The target is the Prevent-host-death family protein from Actinomycetes, possibly one domain of it, and the binder is a nanobody. The site is chemically mixed. Acidic side chains on its helices invite positive charge, yet they sit close to threonines, aliphatic residues and two histidines, and prolines line the neighboring loops. A binder has to answer the charge and cover the nonpolar surface at once. All structures and binding effects here come from computation, and no experiment has tested them.

Target sequence: MRSFLKKFRIDGVGTEVQWSELQRDPKSVAALADEGDVRVRRRDGAALLLTREDRVGSASEGAVIASRALRGLLGRVPPDALADALLEEFPWISVLPQADRREFVEDFVRAFRACAEMGRWSLLTETLHEWRTTAVIHTDPDLVRQLSEPLNDDFGPVHDPMES

Starting nanobody, the first parent: EVQLVESGGGLVQPGGSLRLSCAASGRTSSLLAMGWFRQAPGQEREFVALILWNDGGTDYSDSAKGRFTISRDNAKNTVYLQMNSLKPEDTGVYFCAARRYVRGIKIYWGQGTQVTVSS

The predicted pose of the binder on its target:
């Protein structure tokens, strides 16, 4: 089931330009940026986002305010109700064993609280992407096999991975 | 996290046999594979055998093929290494390892069990 988060994603950016278009006519591209965010595609790199500075500041402030309100609500929600709500929002979690689902809820809350404190949300989106990837891998026997093969190439002295 | 405890090491004469065990506990869901590595003094740790958790497929180093057999007991979360026709070159500390995928690959190691092959 699609979540309402997808309905409010930044990919609502309506305008794309090529890097060469920005080079040829910077005034026209700047005018587009005044109307809304502009994705600038590059041949040799990741796409860039051209946006007004005040728009970034306002979005960040709004996210901080919303996160404070949600953090207060999360403190009052029973853990089981929170887990149920997260399963409804992210139904792909259901493919995971129950122990992993509990771990997902813990990671989600931890990432949310950190993001709310910092005002930056990349940690939460990264956490969600990593867990979705975990779910996909465990439903794909070929990926399980590929990821289990082979440690043969890297048998040098091994540091204890429990000390991260 | 995952804790691994090895047992079954000891002193054995050349040509003898030993069976190593590795019991896994903790967060053992989403295991991809478990296996055995060994390290002789002054040498790098080397791969011995692995077993895939999904279908039980196995893989062995060249030195282990034909002499060692890895197996598992799903009910006990335990992996075994049956070592036959042991040679002095097999002497070393044998480490159990587990590979798990949750938000990336996680590798877990036991503390090791000593195997000594000498007369």
């Amino acid at each position: 089931m699609r979540s309402f988060l997808k309905k409010f994603r930044i990919d609502g950016v309506g305008t794309e330009v090529q890097w060469s278009e920005l080079q040829r006519d910077p005034k026209s591209v700047a005018a587009l940026a005044d109307e809304g965010d502009v994705r600038v595609r590059r041949r040799d790199g990741a796409a860039l986002l051209l946006t007004r500075e005040d728009r970034v500041g306002s979005a960040s402030e709004g996210a901080v305010i919303a996160s404070r309100a949600l953090r207060g609500l999360l403190g009052r929600v029973p853990p089981d109700a929170l887990a149920d709500a997260l399963l409804e929002e992210f139904p792909w979690i259901s493919v995971l064993p129950q122990a992993d689902r509990r771990e997902f809820v813990e990671d989600f809350v931890r990432a949310f609280r950190a993001c709310a404190e910092m005002g930056r949300w990349s940690l939460l989106t990264e956490t969600l992407h990593e867990w979705r990837t975990t779910a996909v891998i465990h439903t794909d026997p070929d990926l399980v096999r590929q990821l289990s093969e082979p440690l043969n190439d890297d048998f040098g002295p091994v540091h204890d991975p429990m000390e991260s | 996290e995952v804790q691994l405890v090895e047992s079954g090491g000891g002193l054995v004469q050349p040509g003898g046999s030993l069976r190593l065990s590795c019991a896994a506990s903790g967060r053992t869901s989403s295991l991809l594979a478990m296996g055995w590595f060994r390290q002789a003094p002054g040498q790098e740790r080397e791969f011995v055998a692995l077993i895939l958790w999904n279908d039980g497929g196995t893989d062995y180093s060249d030195s282990a093929k034909g002499r060692f057999t890895i197996s598992r007991d799903n009910a006990k979360n335990t992996v075994y290494l049956q070592m036959n026709s042991l040679k002095p070159e097999d002497t070393g500390v044998y480490f159990c390892a587990a590979r798990r995928y949750v938000r990336g690959i996680k590798i877990y190691w036991g503390q090791g069990t000593q195997v000594t092959v000498s007369s």

Residues are numbered sequentially along each chain, not by an antibody scheme. On the target, the acidic group includes D100, E103, D107 and E130. The less polar surface includes T133, T134, I137, V144 and L147, with P97 and P150 in loops. The starting nanobody has no confidently modeled placement on this site, so its first contacts are unknown.

## Step 1: S30->G

This mutation in CDR1 replaces a small polar side chain with none at all. It is predicted to be harmful, and the starting design remains the parent. Neither S30 nor G30 has a reliably placed contact, so the model offers no structural account. Glycine does remove a hydroxyl and tends to loosen a loop, but whether either matters here is open.

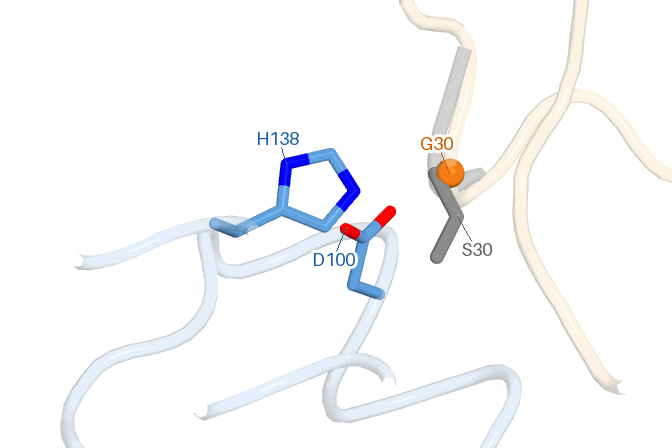
Close-up of S30->G, with the old side chain in gray, the new one in orange and target residues D100 and H138 in blue; the old binder is laid onto the new pose. The close-ups each come from a single predicted structure, whose polar contacts are dashed; some don't hold up in repeat predictions, and the text doesn't count them.

## Step 2: L50->K + R103->F

One mutation puts a positive charge in CDR2, and the other takes one out of CDR3 in exchange for an aromatic ring. Together they are predicted to be harmful, so the parent is unchanged. The interface is not resolved with confidence before or after. Losing an arginine could hurt against an acidic site, but the pair was tried together and the blame can't be divided.

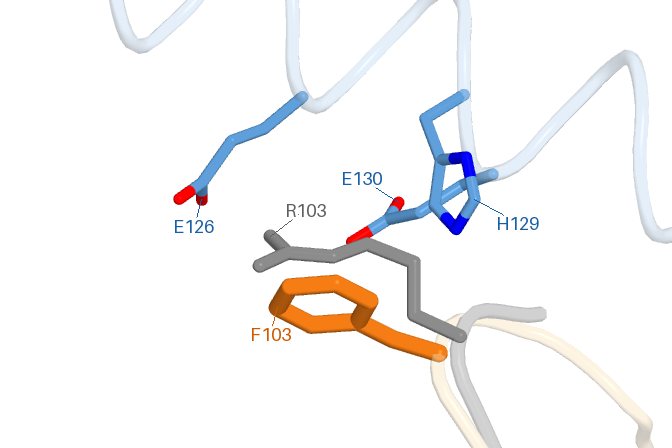
Close-up of L50->K + R103->F at position 103, with target residues E126, H129 and E130; the old binder is laid onto the new pose.

## Step 3: L52->D

Here a greasy CDR2 side chain becomes a short acidic one. The mutation is predicted to be harmless, and the parent stays as it was. That is a large change in chemistry for so little effect. It may mean that position 52 carries little of the binding in this parent, though with no dependable pose the contacts can't confirm it.

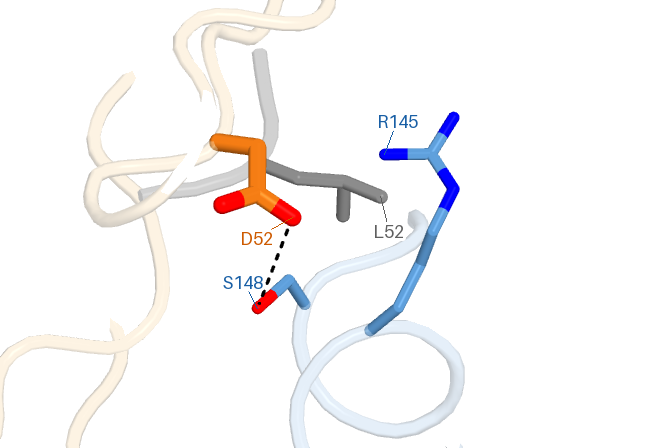
Close-up of L52->D, with target residues R145 and S148.

## Step 4: L32->H

L32, in CDR1, gives way to histidine, which is more polar and carries a ring. The change is predicted to be harmful, and the parent keeps L32. The contacts of both side chains are uncertain. A loss of nonpolar character would fit the result, but the model doesn't show what L32 touches at this stage.

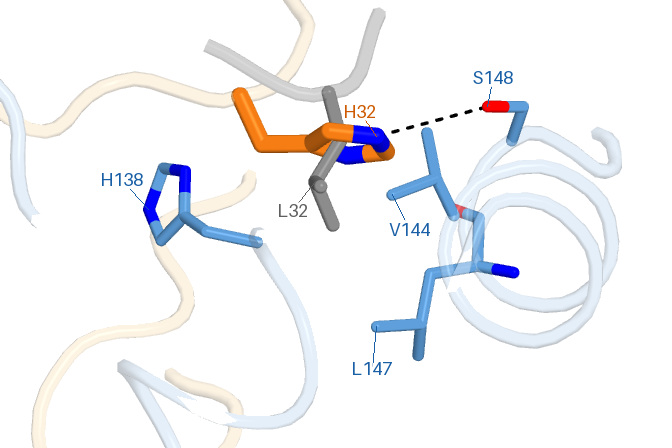
Close-up of L32->H, with target residues H138, V144, L147 and S148.

## Step 5: S29->Q

This CDR1 mutation keeps the side chain polar and uncharged but makes it longer. It is predicted to be helpful, and the design with Q29 becomes the parent. S29 had no trustworthy contact, whereas Q29 now rests against the target's P97. The extra length probably lets it reach that proline, although one contact may not be the whole explanation.

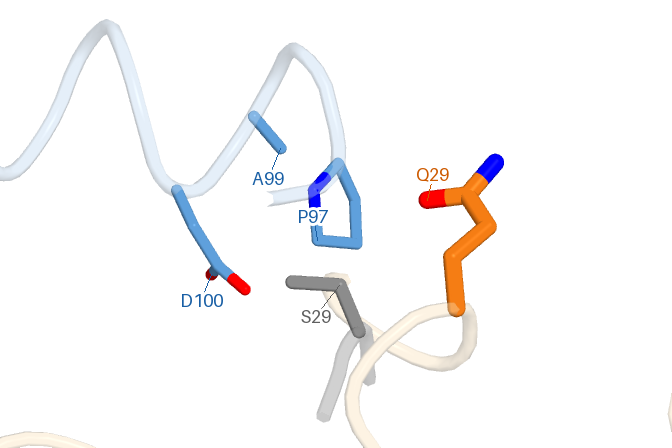
Close-up of S29->Q, with target residues P97, A99 and D100.

## Step 6: Y101->L

In CDR3, an aromatic residue with a hydroxyl is exchanged for a smaller aliphatic one. The mutation is predicted to be harmful, and Y101 stays in the parent. In that parent, Y101 lies against T133, T134, I137 and L147 of the target, while its backbone hydrogen-bonds to H138. With L101 the model no longer gives a confident arrangement. Leucine offers less surface to cover those four residues, which is a likely reason for the loss.

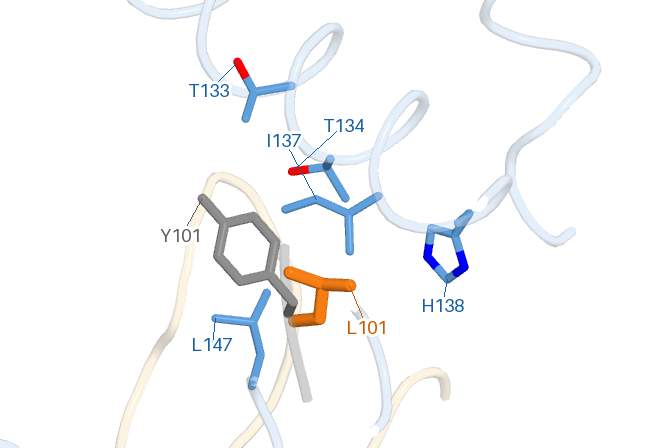
Close-up of Y101->L, with target residues T133, T134, I137, H138 and L147.

## Step 7: S30->L + R99->K

The first mutation makes a polar CDR1 position greasy; the second keeps the positive charge of a CDR3 position on a different side chain. The pair is predicted to be helpful, and both changes enter the parent.

S30 had hydrogen-bonded to the target's D100. L30 gives that up and instead packs against L96, P97, D100 and H138. R99 had hydrogen-bonded to the backbone of E149, and K99 makes the same kind of bond to the backbone of L147. Elsewhere, the backbone of L32 gains a hydrogen bond to S148 and W109 reaches V158, while R100 loses its salt bridge with E103. The wider nonpolar contact of L30 is a plausible source of the gain, but this step doesn't separate it from the lysine.

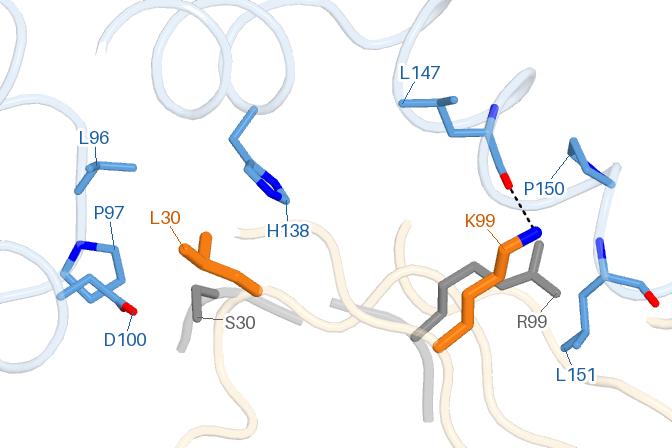
Close-up of S30->L + R99->K, with target residues L96, P97, D100, H138, L147, P150 and L151.

## Step 8: R27->Y + L50->E

CDR1 trades a positive charge for an aromatic ring, and CDR2 trades a nonpolar side chain for an acidic one. The combination is predicted to be harmful, leaving the parent with R27 and L50.

R27 packs on A99 and E103 and forms a salt bridge with E103; Y27 keeps only the contact with A99. L50 has no steady partner, yet E50 finds P150 and L151 and hydrogen-bonds to the backbone of L151. K99 also gains a salt bridge with D154. So the design scores worse despite several new contacts. The lost charge pairing at E103 may outweigh them, though the two mutations weren't tested apart.

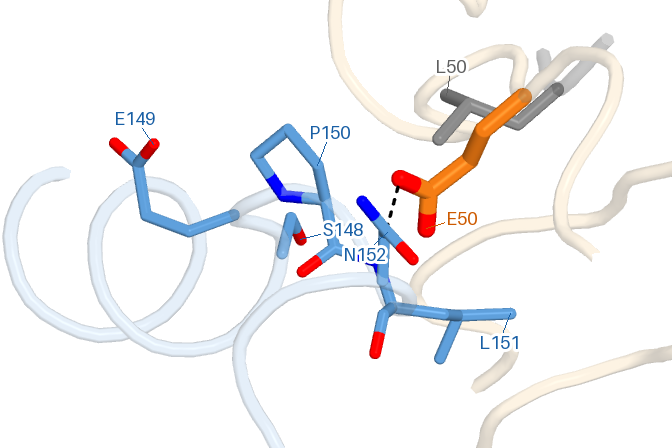
Close-up of R27->Y + L50->E at position 50, with target residues S148, E149, P150, L151 and N152.

## Step 9: L50->Q

This time position 50 in CDR2 changes alone, from a nonpolar side chain to a polar, uncharged one. The mutation is predicted to be harmless, and the parent keeps L50. L50 makes no lasting contact with the target, and Q50 only grazes S148. W109 loses its contact with V158 as well. Since little is held at position 50 on either side of the change, a flat result is unsurprising.

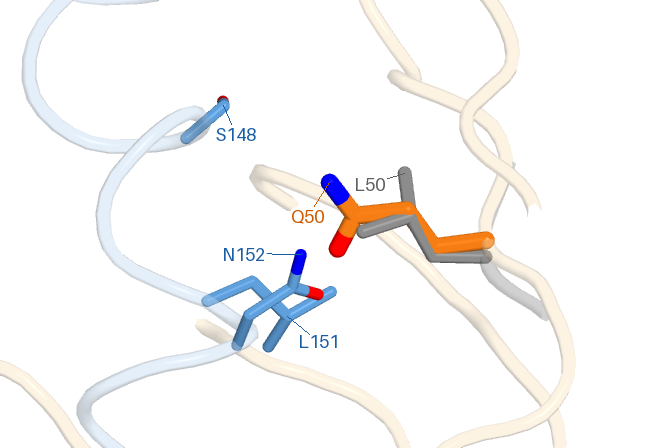
Close-up of L50->Q, with target residues S148, L151 and N152.

## Step 10: Y101->L + R103->K

Two CDR3 positions change: Y101 loses its ring, and R103 keeps its charge on a different side chain. Together they are predicted to be very harmful, and the parent retains both original residues.

Y101 covers T133, T134, I137 and L147. R103 forms salt bridges with the target's D107 and E130, packs on E130 and W131, and makes a backbone hydrogen bond to T134. After the double change, neither position is placed with confidence. Leucine's smaller surface probably contributes, as position 101 had already proved sensitive on its own. The share due to lysine can't be read from this pair.

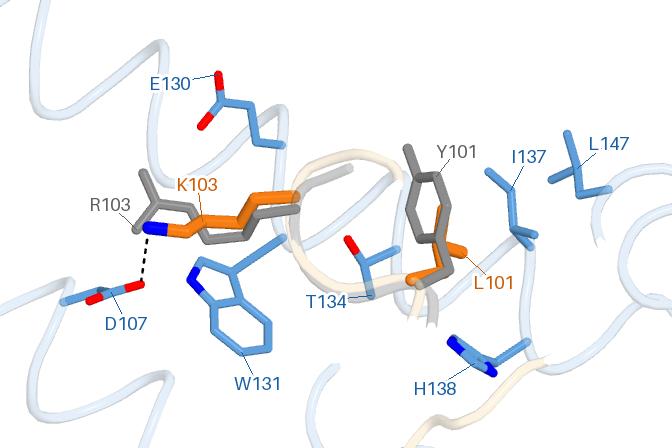
Close-up of Y101->L + R103->K, with target residues D107, E130, W131, T134, I137, H138 and L147.

## Step 11: L50->F

Position 50 now receives a larger, aromatic side chain. The mutation is predicted to be harmless, so L50 remains in the parent. L50 has no steady contact, while F50 packs on the target's N152. The added contact brings no predicted benefit, perhaps because a nonpolar ring gains little from a polar asparagine.

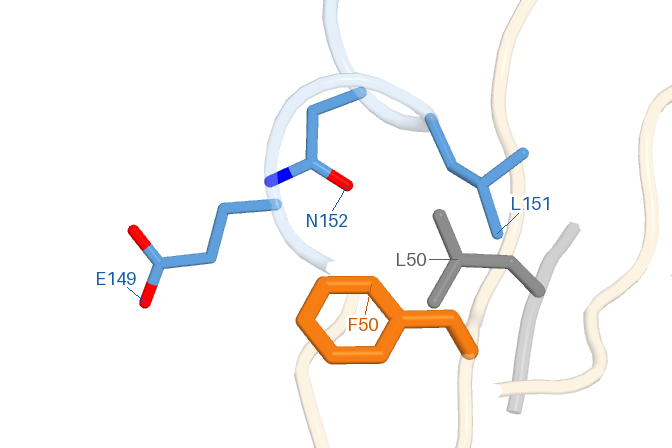
Close-up of L50->F, with target residues E149, L151 and N152.

## Step 12: L30->S

This mutation returns position 30 to its original serine while K99 stays in place. It is predicted to be harmful, and the parent keeps L30. L30 packs on L96, P97, D100 and H138; S30 makes only faint contact with D100 and H138. R103 picks up a contact with T127, which doesn't rescue the design. The likely cost is nonpolar coverage, which a small polar side chain can't supply. The step also isolates position 30, supporting leucine there when lysine is at 99.

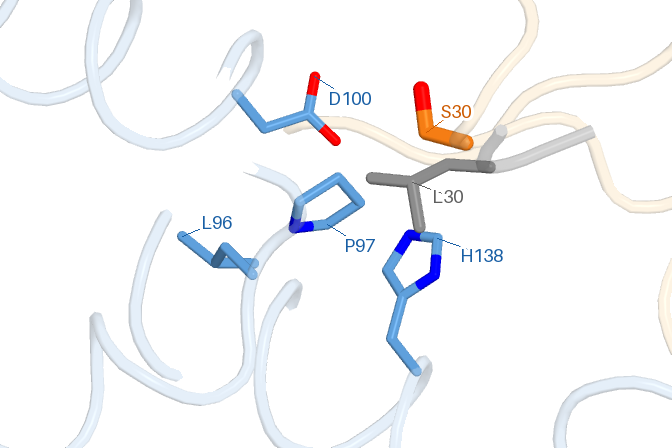
Close-up of L30->S, with target residues L96, P97, D100 and H138.

## Step 13: Q29->S

Position 29 also goes back to its original residue, now with L30 and K99 beside it. The mutation is predicted to be very helpful, and S29 enters the parent.

Q29 touches P97 alone. S29 keeps that contact and adds a hydrogen bond to D100. The backbone of L30 gains a hydrogen bond to H138 and K99 packs on F155, while the backbone of L32 lets go of S148. A short polar side chain seems to suit the space beside D100. The preference has reversed since step 5, so the value of residue 29 appears to depend on its surroundings.

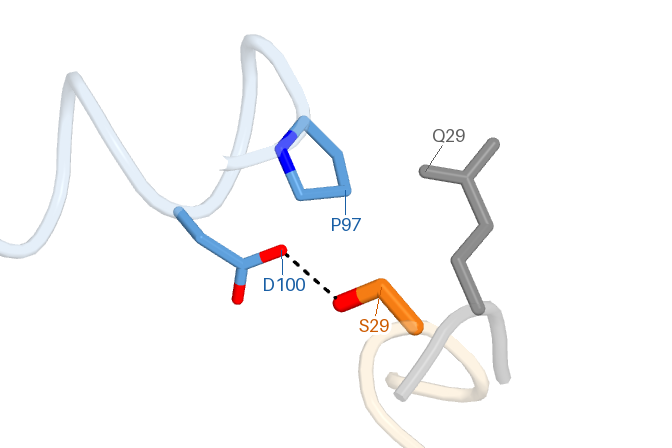
Close-up of Q29->S, with target residues P97 and D100.

## Step 14: S29->E + L31->I

Both mutations are in CDR1: one adds a negative charge, and the other swaps one aliphatic side chain for another. The pair is predicted to be harmful, and the parent is unchanged.

E29 still packs on P97, but the hydrogen bond to D100 is gone and two negative charges now sit close together. L31 had only a slight contact with H138, and I31 has none that lasts. R27 gains a salt bridge with D100 and D55 gains one with R145, while L30 loses its backbone bond to H138 and K99 its contact with F155. Charge repulsion at D100 is the likeliest problem, although L31->I could add to it.

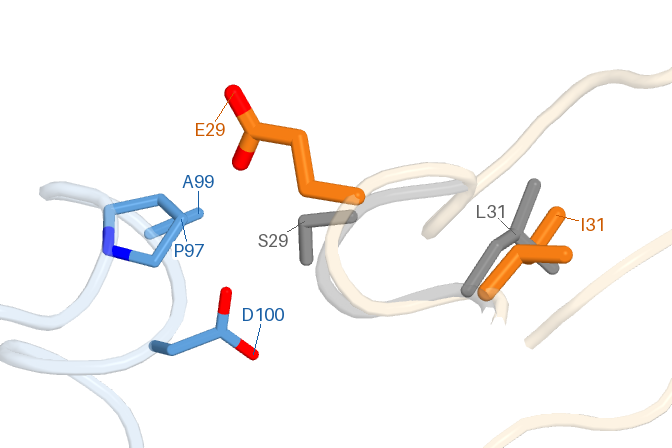
Close-up of S29->E + L31->I, with target residues P97, A99 and D100.

## Step 15: Y101->L

The tyrosine in CDR3 is replaced by leucine once more, this time in the parent with S29, L30 and K99. The mutation is predicted to be very harmful, and Y101 stays.

The pose is clearer than in step 6. L101 packs on I137 and H138 but loses T133, T134 and L147. Its backbone hydrogen bond to H138 survives, so losing that bond can't be the cause. R27 gains a salt bridge with E106, while L32 loses its packing on H138 and V144. Reduced coverage by the smaller side chain fits both this result and the earlier one.

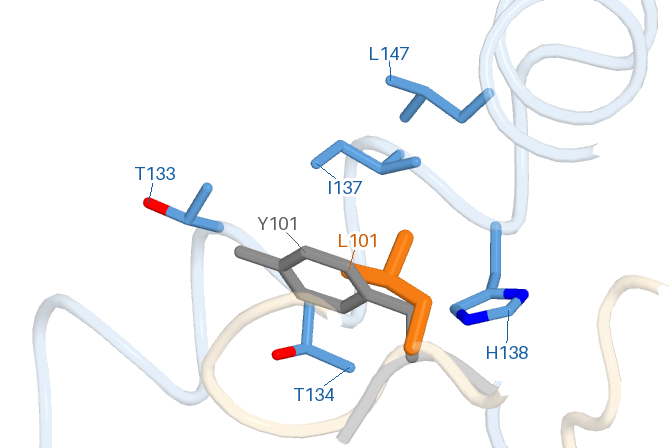
Close-up of Y101->L in the later parent, with target residues T133, T134, I137, H138 and L147.

## Step 16: S29->N

Asparagine at position 29 is polar and uncharged like serine, but bulkier. The mutation is predicted to be harmful, and the parent keeps S29. The packing on P97 and the hydrogen bond to D100 both disappear, leaving N29 with weak contacts to A99 and D100. K99 also loses F155. Polarity alone is evidently not enough in this model; the larger side chain may simply fit less well.

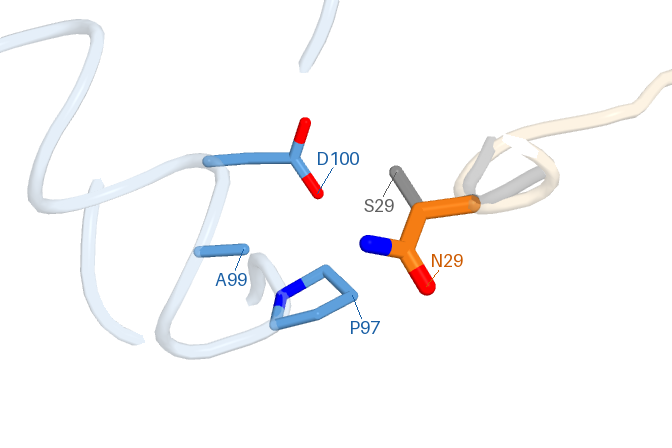
Close-up of S29->N, with target residues P97, A99 and D100.

## Step 17: R27->N

The last mutation takes the positive charge from position 27 in CDR1 and leaves a shorter polar side chain. It is predicted to be harmful, so R27 remains in the parent.

R27 forms a salt bridge with E103, whereas N27 hydrogen-bonds to both D100 and E103. R100 takes up a salt bridge with E103, and L32 and L52 pack on S148. Against that, L30 loses its backbone bond to H138, and L32 its contacts with H138 and V144. A neutral side chain probably answers these acids less well than a charged one, even with two hydrogen bonds.

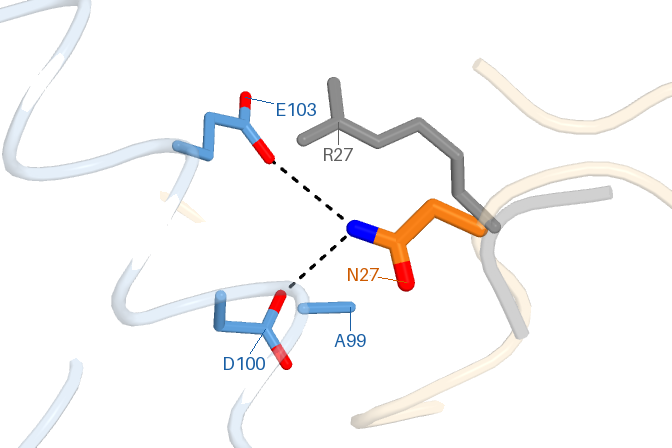
Close-up of R27->N, with target residues A99, D100 and E103.

## The final design

The best design overall is the parent set in step 13. It differs from the starting nanobody only by S30->L and R99->K, since position 29 has returned to serine. Its predicted binding is far better than the start's, and its modeled interface is moderately confident.

Final nanobody: EVQLVESGGGLVQPGGSLRLSCAASGRTSLLLAMGWFRQAPGQEREFVALILWNDGGTDYSDSAKGRFTISRDNAKNTVYLQMNSLKPEDTGVYFCAAKRYVRGIKIYWGQGTQVTVSS

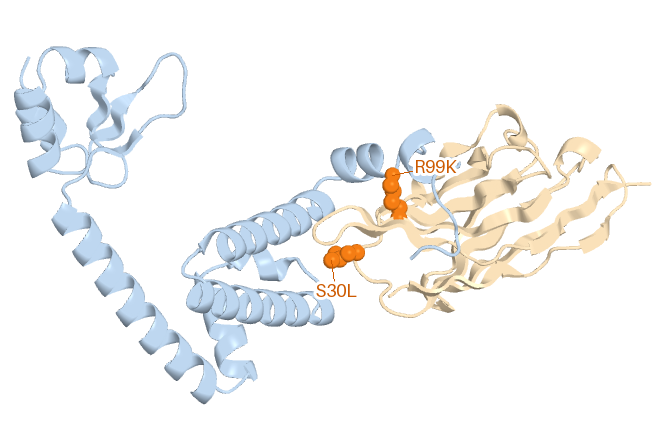
The whole final complex, with the target in pale blue, the binder in pale orange and the side chains that differ from the start as orange spheres.

## What this target wants from a binder

The predictions favor a broad aromatic side chain at position 101, where tyrosine covers T133, T134, I137 and L147. Leucine there is harmful in both single tests, so shrinking this residue is best avoided.

Around it, the model favors positive charge facing the acids. R27 pairs with E103, and replacing it with asparagine is harmful. R103 pairs with D107 and E130, which argues for keeping it, but phenylalanine and lysine there were tried only alongside other mutations. K99 bonds to the backbone of L147, pairs with D154 and packs on F155; its advantage over arginine was never isolated.

In CDR1, position 30 wants a nonpolar side chain against L96, P97 and H138. Leucine beats serine there in the later parent, and glycine was harmful in the first. Position 29 wants something small and polar beside D100. With L30 and K99 present, serine does better than glutamine or asparagine, and glutamate, tested with a second mutation, brings unwanted negative charge. L32 packs on H138, V144 and L147 and is worth keeping, since histidine was harmful, though that test lacked a clear pose.

CDR2 looks more tolerant. Glutamine and phenylalanine at position 50 are harmless, as is aspartate at position 52 in the first parent. Those tests predate the final design, in which L50 packs on P150 and L52 on R145, so that freedom is worth checking again.